# A minibinder against phosphomevalonate kinase

Our target is phosphomevalonate kinase from Cladocera, with this sequence: MNTNPKRIFCFSGKRKCGKDYVAEILHEELSSENSVIIRISAPIKQFWAAEKNLDYQQLLSNGAYKETYRVQMIEWSEEQRAKDPGFFCRAAVQIFHGDEHPIWIVSDLRRASDLEFFRNNYKDRVTTIRIAASESVRKQRGFNFTAGVDDVDSECGLDQVSDWDLIMNNDGEKSILKSGIQSLVNLGRNL

We start from this 87-residue minibinder: MTKEELRKKLKEIVDEANKKNFKTKEEAKEFFKKAFPDAKFESLKGGKSKGLILRIPENQLVINFKTKNGKILASTMEDIFKEALKD

Predicted structure:
């Protein structure tokens, strides 16, 4: 189904850590012709929008609408993952046209089974990045701890992972962040 | 029209669209707008269309687009999930 990508960048991090910012910069630097951002959550939200007639744009938001359905979507997705742990990873690759791009930027790695899917199927082509930011910096960016969101597996499921290929600290020093991003850009350009 | 009937109609129109060999997402979008004139259309993500959301009273349908070999391919959610299954 999917072609043989040459590099997969998998980003993980807590809410408001800046992982989307870093992923977007990487995508811009590697160009949209060579790279694609893939969100594993997209097939879940698209299915629920279509099946339950939900407003897709509001499901993408961080508001009350998404929270109304969050538990149900998580439960449904866990049932599907129990049957086929790689299902949503493969569906997301389809939705975002992974077969047309040699570089994949997975921007929302959250589950151990999703990490295992990429590592088992693509091995040394996978580069894993954890974006870290202090709680104080995340609060400045609008983080408010929410029970049922920040204490469940979708946010904590990778906390025990210690073998990240790169840990990037996003506590406001742009030169440090820029150096880390440049190293990823160099990997993407030296395929 | 029931949700099931709309899904069947969408699948038929998607299959027809894929036979047209559209070169741009704009051409594909216009084809779907003509096929569903009473629907409201939204882009699935951002300013560069990766597909469409169709809002027809009391129903919502999703079409994904991709480019392969210079041609636009459209997929329903059923198509995507079928391809994602392992045999």
């Amino acid at each position: 189904m999917n072609t043989n990508p040459k590099r997969i960048f998998c980003f993980s991090g807590k809410r408001k850590c800046g992982k989307d910012y870093v992923a977007e910069i990487l995508h811009e630097e590697l160009s949209s012709e060579n790279s694609v951002i893939i969100r594993i959550s997209a097939p879940i939200k698209q299915f629920w929008a279509a099946e339950k007639n939900l407003d897709y744009q509001q499901l993408l938001s961080n508001g009350a609408y998404k929270e109304t359905y969050r538990v149900q979507m998580i439960e449904w997705s866990e049932e599907q993952r129990a049957k086929d742990p790689g299902f949503f990873c493969r569906a997301a690759v389809q939705i975002f046209h992974g077969d047309e791009h040699p570089i994949w930027i997975v921007s929302d790695l959250r589950r151990a089974s999703d990490l295992e899917f990429f590592r088992n199927n693509y091995k040394d082509r996978v580069t894993t990045i954890r974006i870290a930011a202090s709680e104080s910096v995340r609060k400045q960016r609008g983080f408010n701890f929410t029970a049922g969101v920040d204490d469940v597996d979708s946010e904590c499921g990778l906390d025990q992972v210690s073998d990240w290929d790169l840990i990037m600290n996003n506590d406001g020093e742009k030169s440090i962040l820029k150096s880390g991003i440049q190293s990823l850009v160099n990997l993407g350009r030296n395929l | 029209m029931t949700k099931e009937e709309l899904r069947k109609k969408l699948k038929e129109i998607v299959d027809e669209a894929n036979k047209k060999n559209f070169k741009t997402k704009e051409e594909a979008k216009e084809f779907f707008k003509k096929a569903f004139p009473d629907a409201k259309f939204e882009s699935l993500k951002g300013g560069k269309s990766k597909g469409l959301i169709l809002r027809i009273p009391e129903n919502q349908l999703v079409i994904n687009f991709k480019t392969k070999n210079g041609k636009i391919l459209a997929s329903t959610m059923e198509d995507i999930f079928k391809e994602a299954l392992k045999d």

The site is mostly helical. On the target, Pro43, Phe47, Trp76, Phe87 and Ala91 form a hydrophobic patch, which the binder's third helix covers. The binder's strands lie across target Gln46, Tyr56 and His97, and its first helix reaches a polar edge around target Glu51 and Asn53.

The structures are computed, and every effect on binding is a prediction drawn from them, with nothing measured. Each candidate is built on the best design so far, which we call the template, and is compared with it.

## The strands, near target Asp55 and Tyr56

We begin with binder Lys25 to His and Arg55 to Tyr. The pair is predicted to impair binding severely, so the starting design remains the template. Arg55 makes a salt bridge with target Asp55, while Lys25, in the second helix, has no steady contact. The candidate cannot be placed on the target with confidence. Losing the charge pair is a plausible cause, but we cannot separate the two edits.

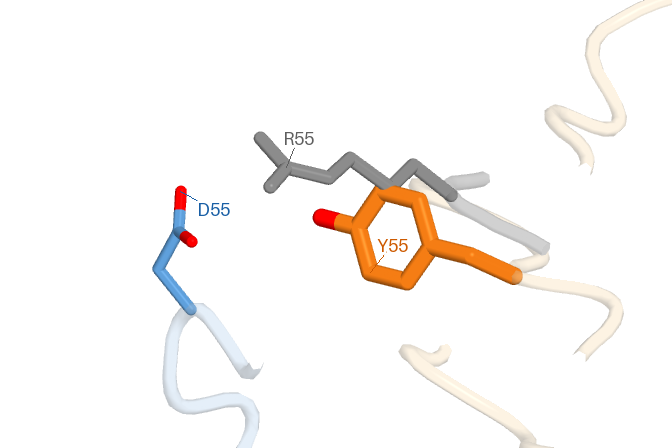
Binder Arg55 to Tyr, overlaid on the template's pose beside target Asp55, with the old side chain gray, the new one orange and target residues blue. Dashes in these pictures mark polar contacts in a single prediction; some don't hold up in repeat predictions, and the text doesn't count them.

Now take binder Ser49 to Asn and Gln60 to Val. This candidate comes out ahead in the prediction and becomes the template. Loop position 49 makes no steady contact either way. On the third strand, Gln60 hydrogen-bonds to the backbone of target Ala49 and Leu54, whereas valine rests against Ala49 and Asn53. Binder Asp87 also gains a salt bridge with target Arg90. Valine favors strands and may fit snugly here, though the credit belongs to the pair.

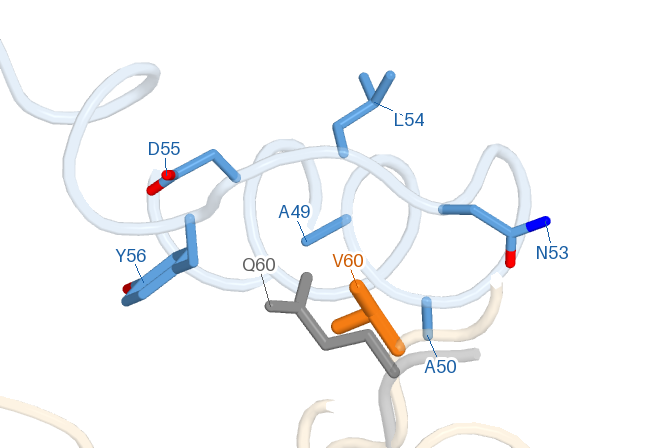
Binder Gln60 to Val, with target Ala49, Asn53, Leu54 and their neighbors.

Binder Ile53 to Phe is expected to hurt badly, and we keep the isoleucine. It sits on the second strand, against target Tyr56. With phenylalanine there is no reliable pose to inspect. Perhaps the ring is too bulky for a space that suits a compact, branched side chain.

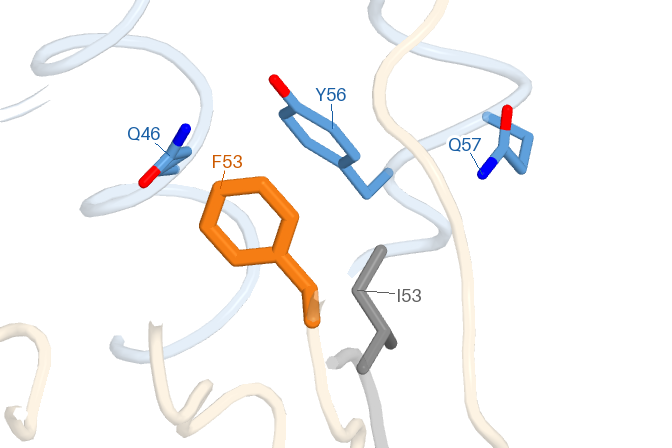
Binder Ile53 to Phe, overlaid on the template's pose near target Gln46, Tyr56 and Gln57.

## The third helix and its tail, with neighboring edits

For binder Phe81 to Met, the predicted effect is strongly negative, and the template stands. Phe81 reaches from the third helix to target Pro43, Phe47, Trp76, Phe87 and Ala91. The methionine version yields no trustworthy placement. A flexible chain, however hydrophobic, probably cannot replace a broad, rigid ring among these aromatic residues.

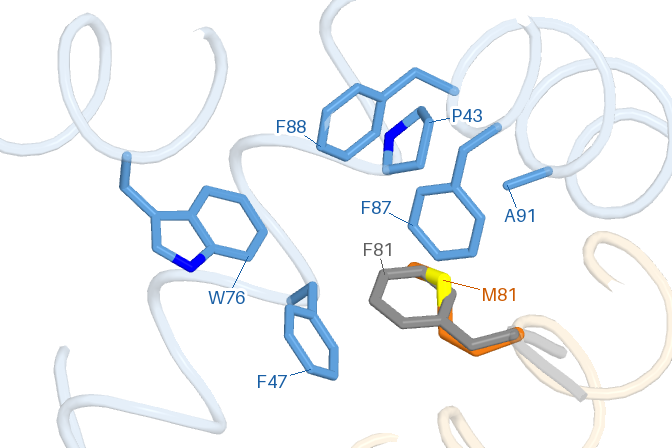
Binder Phe81 to Met, among target Pro43, Phe47, Trp76, Phe87 and Ala91.

Binder Arg55 to Lys, together with Asp87 to Asn, is predicted to improve binding, and both edits enter the template. Lysine preserves the salt bridge with target Asp55. At the binder's C-terminus, asparagine still leans on target Arg90 but gives up the salt bridge. Meanwhile, binder Met77 picks up target Pro43. The contacts offer no clear reason for the gain, but the charge pair with Arg90 appears dispensable.

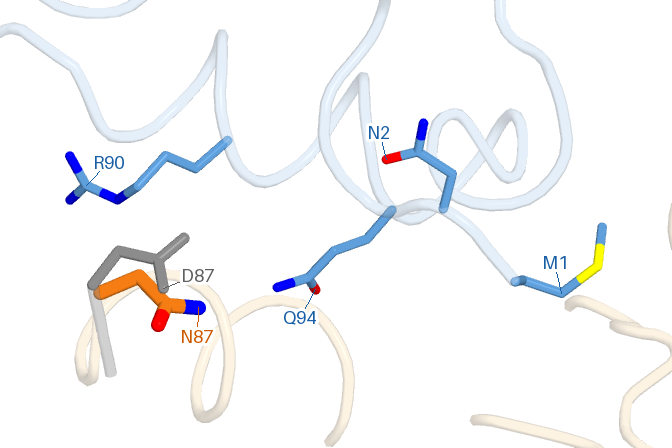
Binder Asp87 to Asn, with target Met1, Asn2, Arg90 and Gln94.

Binder Leu85 to Ala is expected to help, and we carry it forward. Leucine, in the loop after the third helix, lies against target Phe87, which alanine only grazes. Less contact does not explain a better result. One possibility is that a small residue lets the end of the helix settle more comfortably.

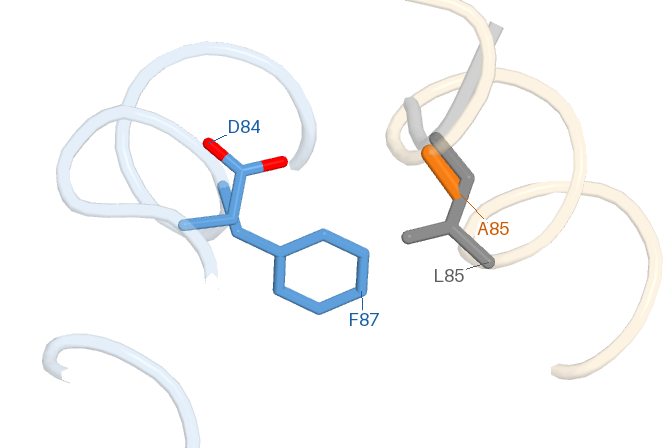
Binder Leu85 to Ala, beside target Asp84 and Phe87.

One residue earlier, binder Ala84 to Tyr comes out far behind in the prediction and is dropped. Ala84 nestles against target Phe87, Arg90 and Ala91, and its backbone hydrogen-bonds to Arg90. With tyrosine, the binder's position becomes uncertain. The helix seems to approach so closely here that a large ring has nowhere to go.

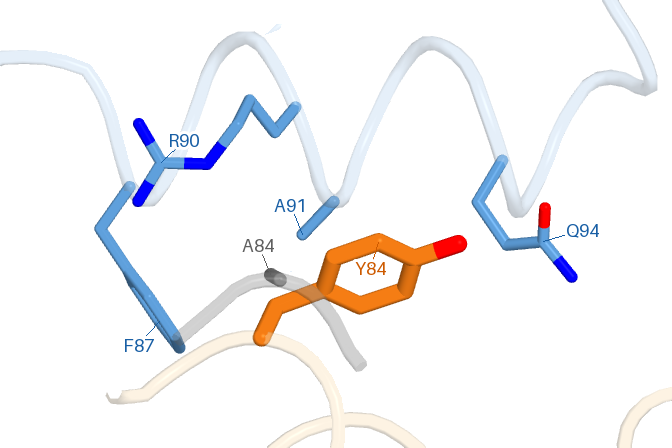
Binder Ala84 to Tyr, with target Phe87, Arg90, Ala91 and Gln94.

Next, binder Gly46 to Ser is combined with Phe81 to Met. The predicted effect is negative, so neither is kept. Serine gives the loop a new contact with target Phe96. This time we can see the methionine: it touches target Phe47 and Phe87 but misses Pro43, Trp76 and Ala91. Binder Ile80 also loses target Ala91, and binder Val62 loses target Gln46. Given its earlier result alone, methionine is the likelier culprit. We cannot credit serine with the milder penalty, because the template has changed too.

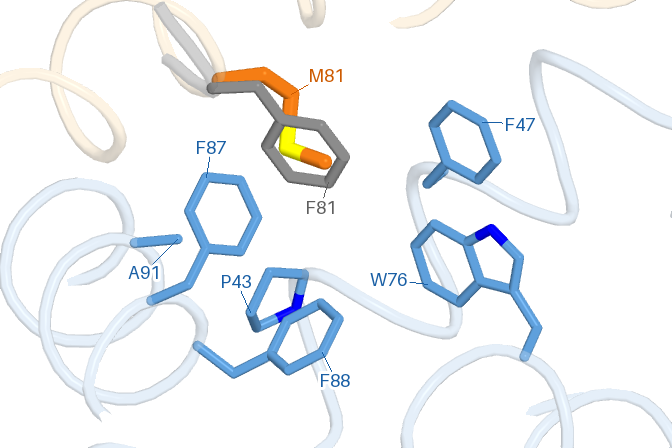
Binder Phe81 to Met, facing target Pro43, Phe47, Trp76, Phe87 and Ala91.

## Around target His97, Glu51 and the hydrophobic patch

Binder Lys50 to Arg is predicted to improve binding, giving us a new template. On the second strand, lysine merely brushes target His97. Arginine hydrogen-bonds to target Gln46 and the backbone of Ile95, and lies against Phe96 and His97, while binder Lys66 lets go of His97. The flat guanidinium group, with its several donors, suits such surroundings, although that does not establish these contacts as the cause of the gain.

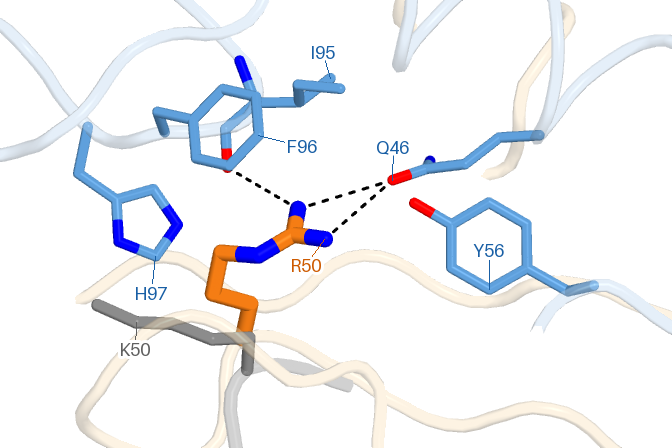
Binder Lys50 to Arg, with target Gln46, Tyr56, Ile95, Phe96 and His97.

Binder Arg7 to Glu leaves predicted binding about the same, and Arg7 stays. This reversal in the first helix replaces a salt bridge with two neighboring negative charges, the new glutamate and target Glu51. Elsewhere, binder Arg50 gains a hydrogen bond to target Tyr56, and binder Val62 meets target Ala50. Those gains may compensate, or water may screen this edge enough that the charge matters little.

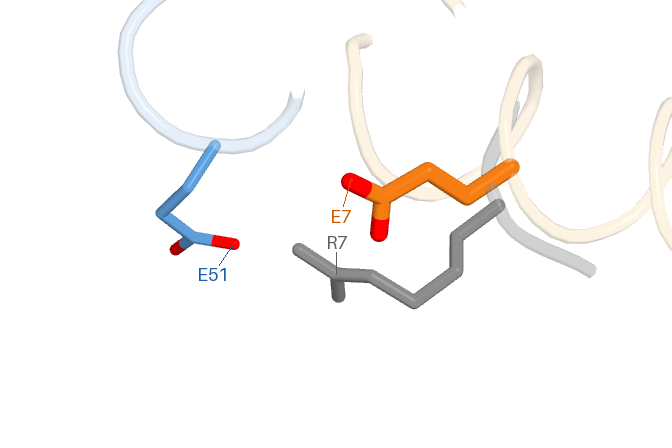
Binder Arg7 to Glu, opposite target Glu51.

Back on the third helix, binder Phe81 to Leu is expected to hurt, and we leave it out. Like methionine, leucine holds target Phe47 and Phe87 while losing Pro43, Trp76 and Ala91. Binder Lys66 regains target His97, but that is evidently too little. Leucine has the right hydrophobic character and apparently lacks the reach.

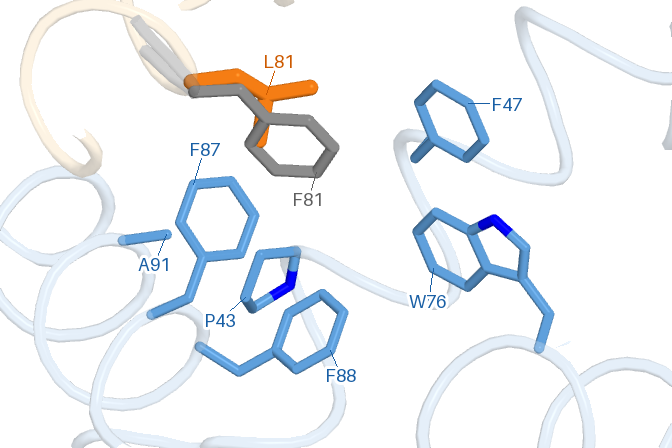
Binder Phe81 to Leu, among target Pro43, Phe47, Trp76, Phe87 and Ala91.

With binder Arg50 to Pro, the predicted effect is roughly neutral, so the template keeps arginine. Proline makes neither of arginine's hydrogen bonds and only skims target His97. Binder Lys3 gains contact with target Glu51, and binder Asn64 with target Ile95. The contacts do not readily explain the tie, and it warns us that arginine's network is not essential. Proline might compensate by stiffening the backbone, or lysine may simply be a poor fit here.

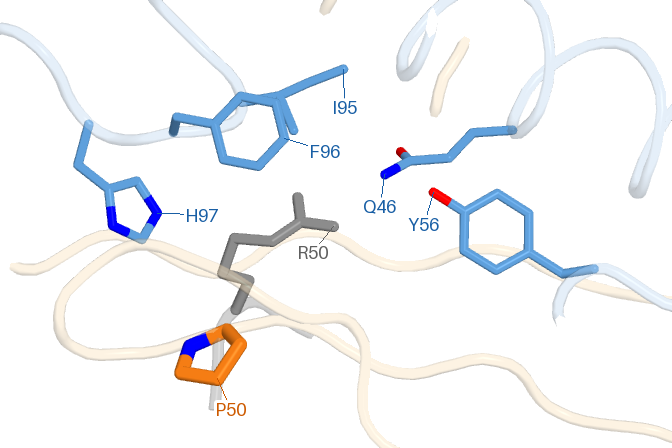
Binder Arg50 to Pro, with target Gln46, Tyr56, Ile95, Phe96 and His97.

## Around target Gln46 and the edges of the site

Consider binder Glu42 to Val with Asn64 to Tyr. This candidate falls behind in the prediction and is set aside. Valine, on the first strand, makes fuller contact with target Gln57. Tyrosine, on the third, hydrogen-bonds to target Gln46 as asparagine does, and adds packing with Gln46 and Ile95. But binder Arg50 and Met77 both lose contacts with Gln46, Met77 gaining target Ala50, and binder Ile80 loses target Ala91. The ring may be crowding its neighbors, though neither edit is tested alone.

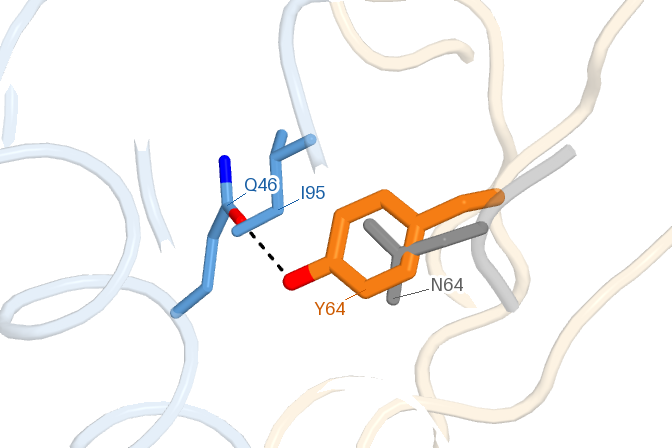
Binder Asn64 to Tyr, beside target Gln46 and Ile95.

Binder Lys3 to Glu, paired with Leu44 to Ser, is predicted to impair binding greatly, and the template is unchanged. In the first helix, glutamate keeps a hydrogen bond to target Asn53 but loses the one to the backbone of target Ala50, whose carbonyl needs a donor. On the first strand, serine hardly reaches target Gln46 and Tyr56, which leucine covers. Binder Arg50 and Asn64 both lose their hydrogen bonds to Gln46, and a few new contacts elsewhere fail to compensate. Either edit, or both, could be responsible.

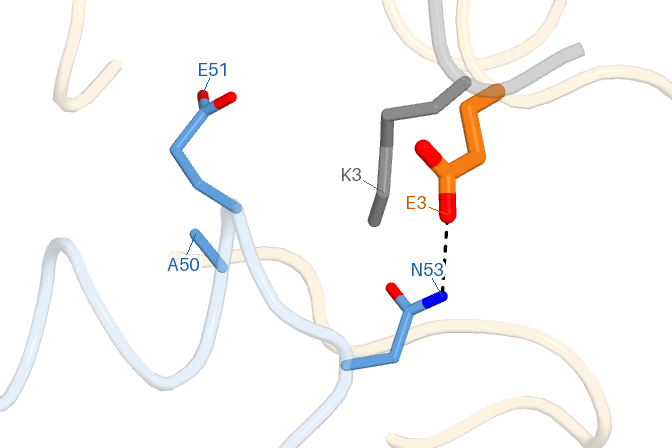
Binder Lys3 to Glu, near target Ala50, Glu51 and Asn53.

Binder Phe65 to Arg has a large negative predicted effect, so phenylalanine stays. This third-strand residue hydrogen-bonds to target His97 through its backbone. Arginine touches His97 without that bond, and the whole binder shifts. Binder Lys3 loses its bond to target Asn53, binder Leu44 and Arg50 lose contacts with target Gln46, and binder Lys45 ends up beside the like charge of target Arg39. Since the original contact uses the backbone, the ring may serve to hold the binder's own strand in position.

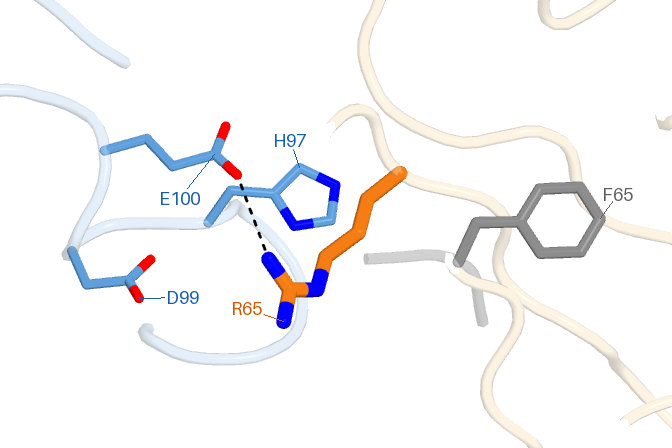
Binder Phe65 to Arg, with target His97, Asp99 and Glu100.

Binder Phe81 to Val is expected to hurt, and it is not adopted. Again only target Phe47 and Phe87 stay in contact. Binder Ile80 loses target Gln94, while binder Lys66 regains target His97. Valine is short and also a poor helix former, but the explanation that fits methionine, leucine and valine alike is incomplete filling of the patch.

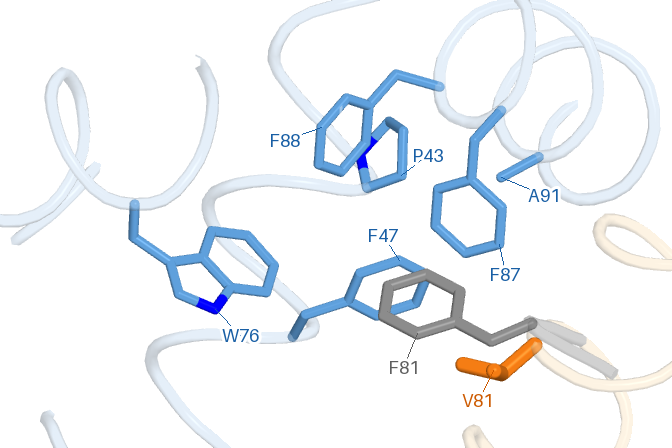
Binder Phe81 to Val, among target Pro43, Phe47, Trp76, Phe87 and Ala91.

## What this target wants

The best design overall carries Ser49 to Asn, Lys50 to Arg, Arg55 to Lys, Gln60 to Val, Leu85 to Ala and Asp87 to Asn. It comes out far ahead of the start in the prediction, with a confidently modelled interface.

Its sequence is: MTKEELRKKLKEIVDEANKKNFKTKEEAKEFFKKAFPDAKFESLKGGKNRGLILKIPENVLVINFKTKNGKILASTMEDIFKEAAKN

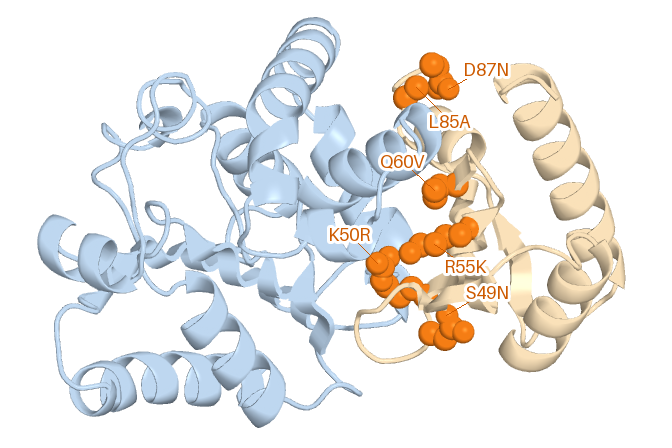
The whole final complex, with the target pale blue, the binder pale orange and side chains that differ from the start as orange spheres.

The predictions favor an interface anchored by the binder's third helix. Phe81 spans the target's hydrophobic patch, flanked by binder Met77 and Ile80, and every nonaromatic replacement tried does worse. Just beyond it, near target Phe87, they favor small side chains, with alanine at binder positions 84 and 85.

On the binder's strands, they favor Ile53 against target Tyr56 and Phe65 where the backbone meets target His97. At binder position 50, arginine beats lysine, though proline does about as well. Paired edits give more tentative support to binder Val60, a positive charge facing target Asp55, Leu44 and Asn64 around target Gln46, and Lys3 beside target Ala50.

The predictions argue against bulky rings at binder positions 53 and 84, against arginine at 65, and against trimming Phe81. They place little weight on the salt bridges to target Glu51 and Arg90. On this surface, a well-filled hydrophobic patch and side chains sized to their spaces appear to matter more than extra contacts around the rim.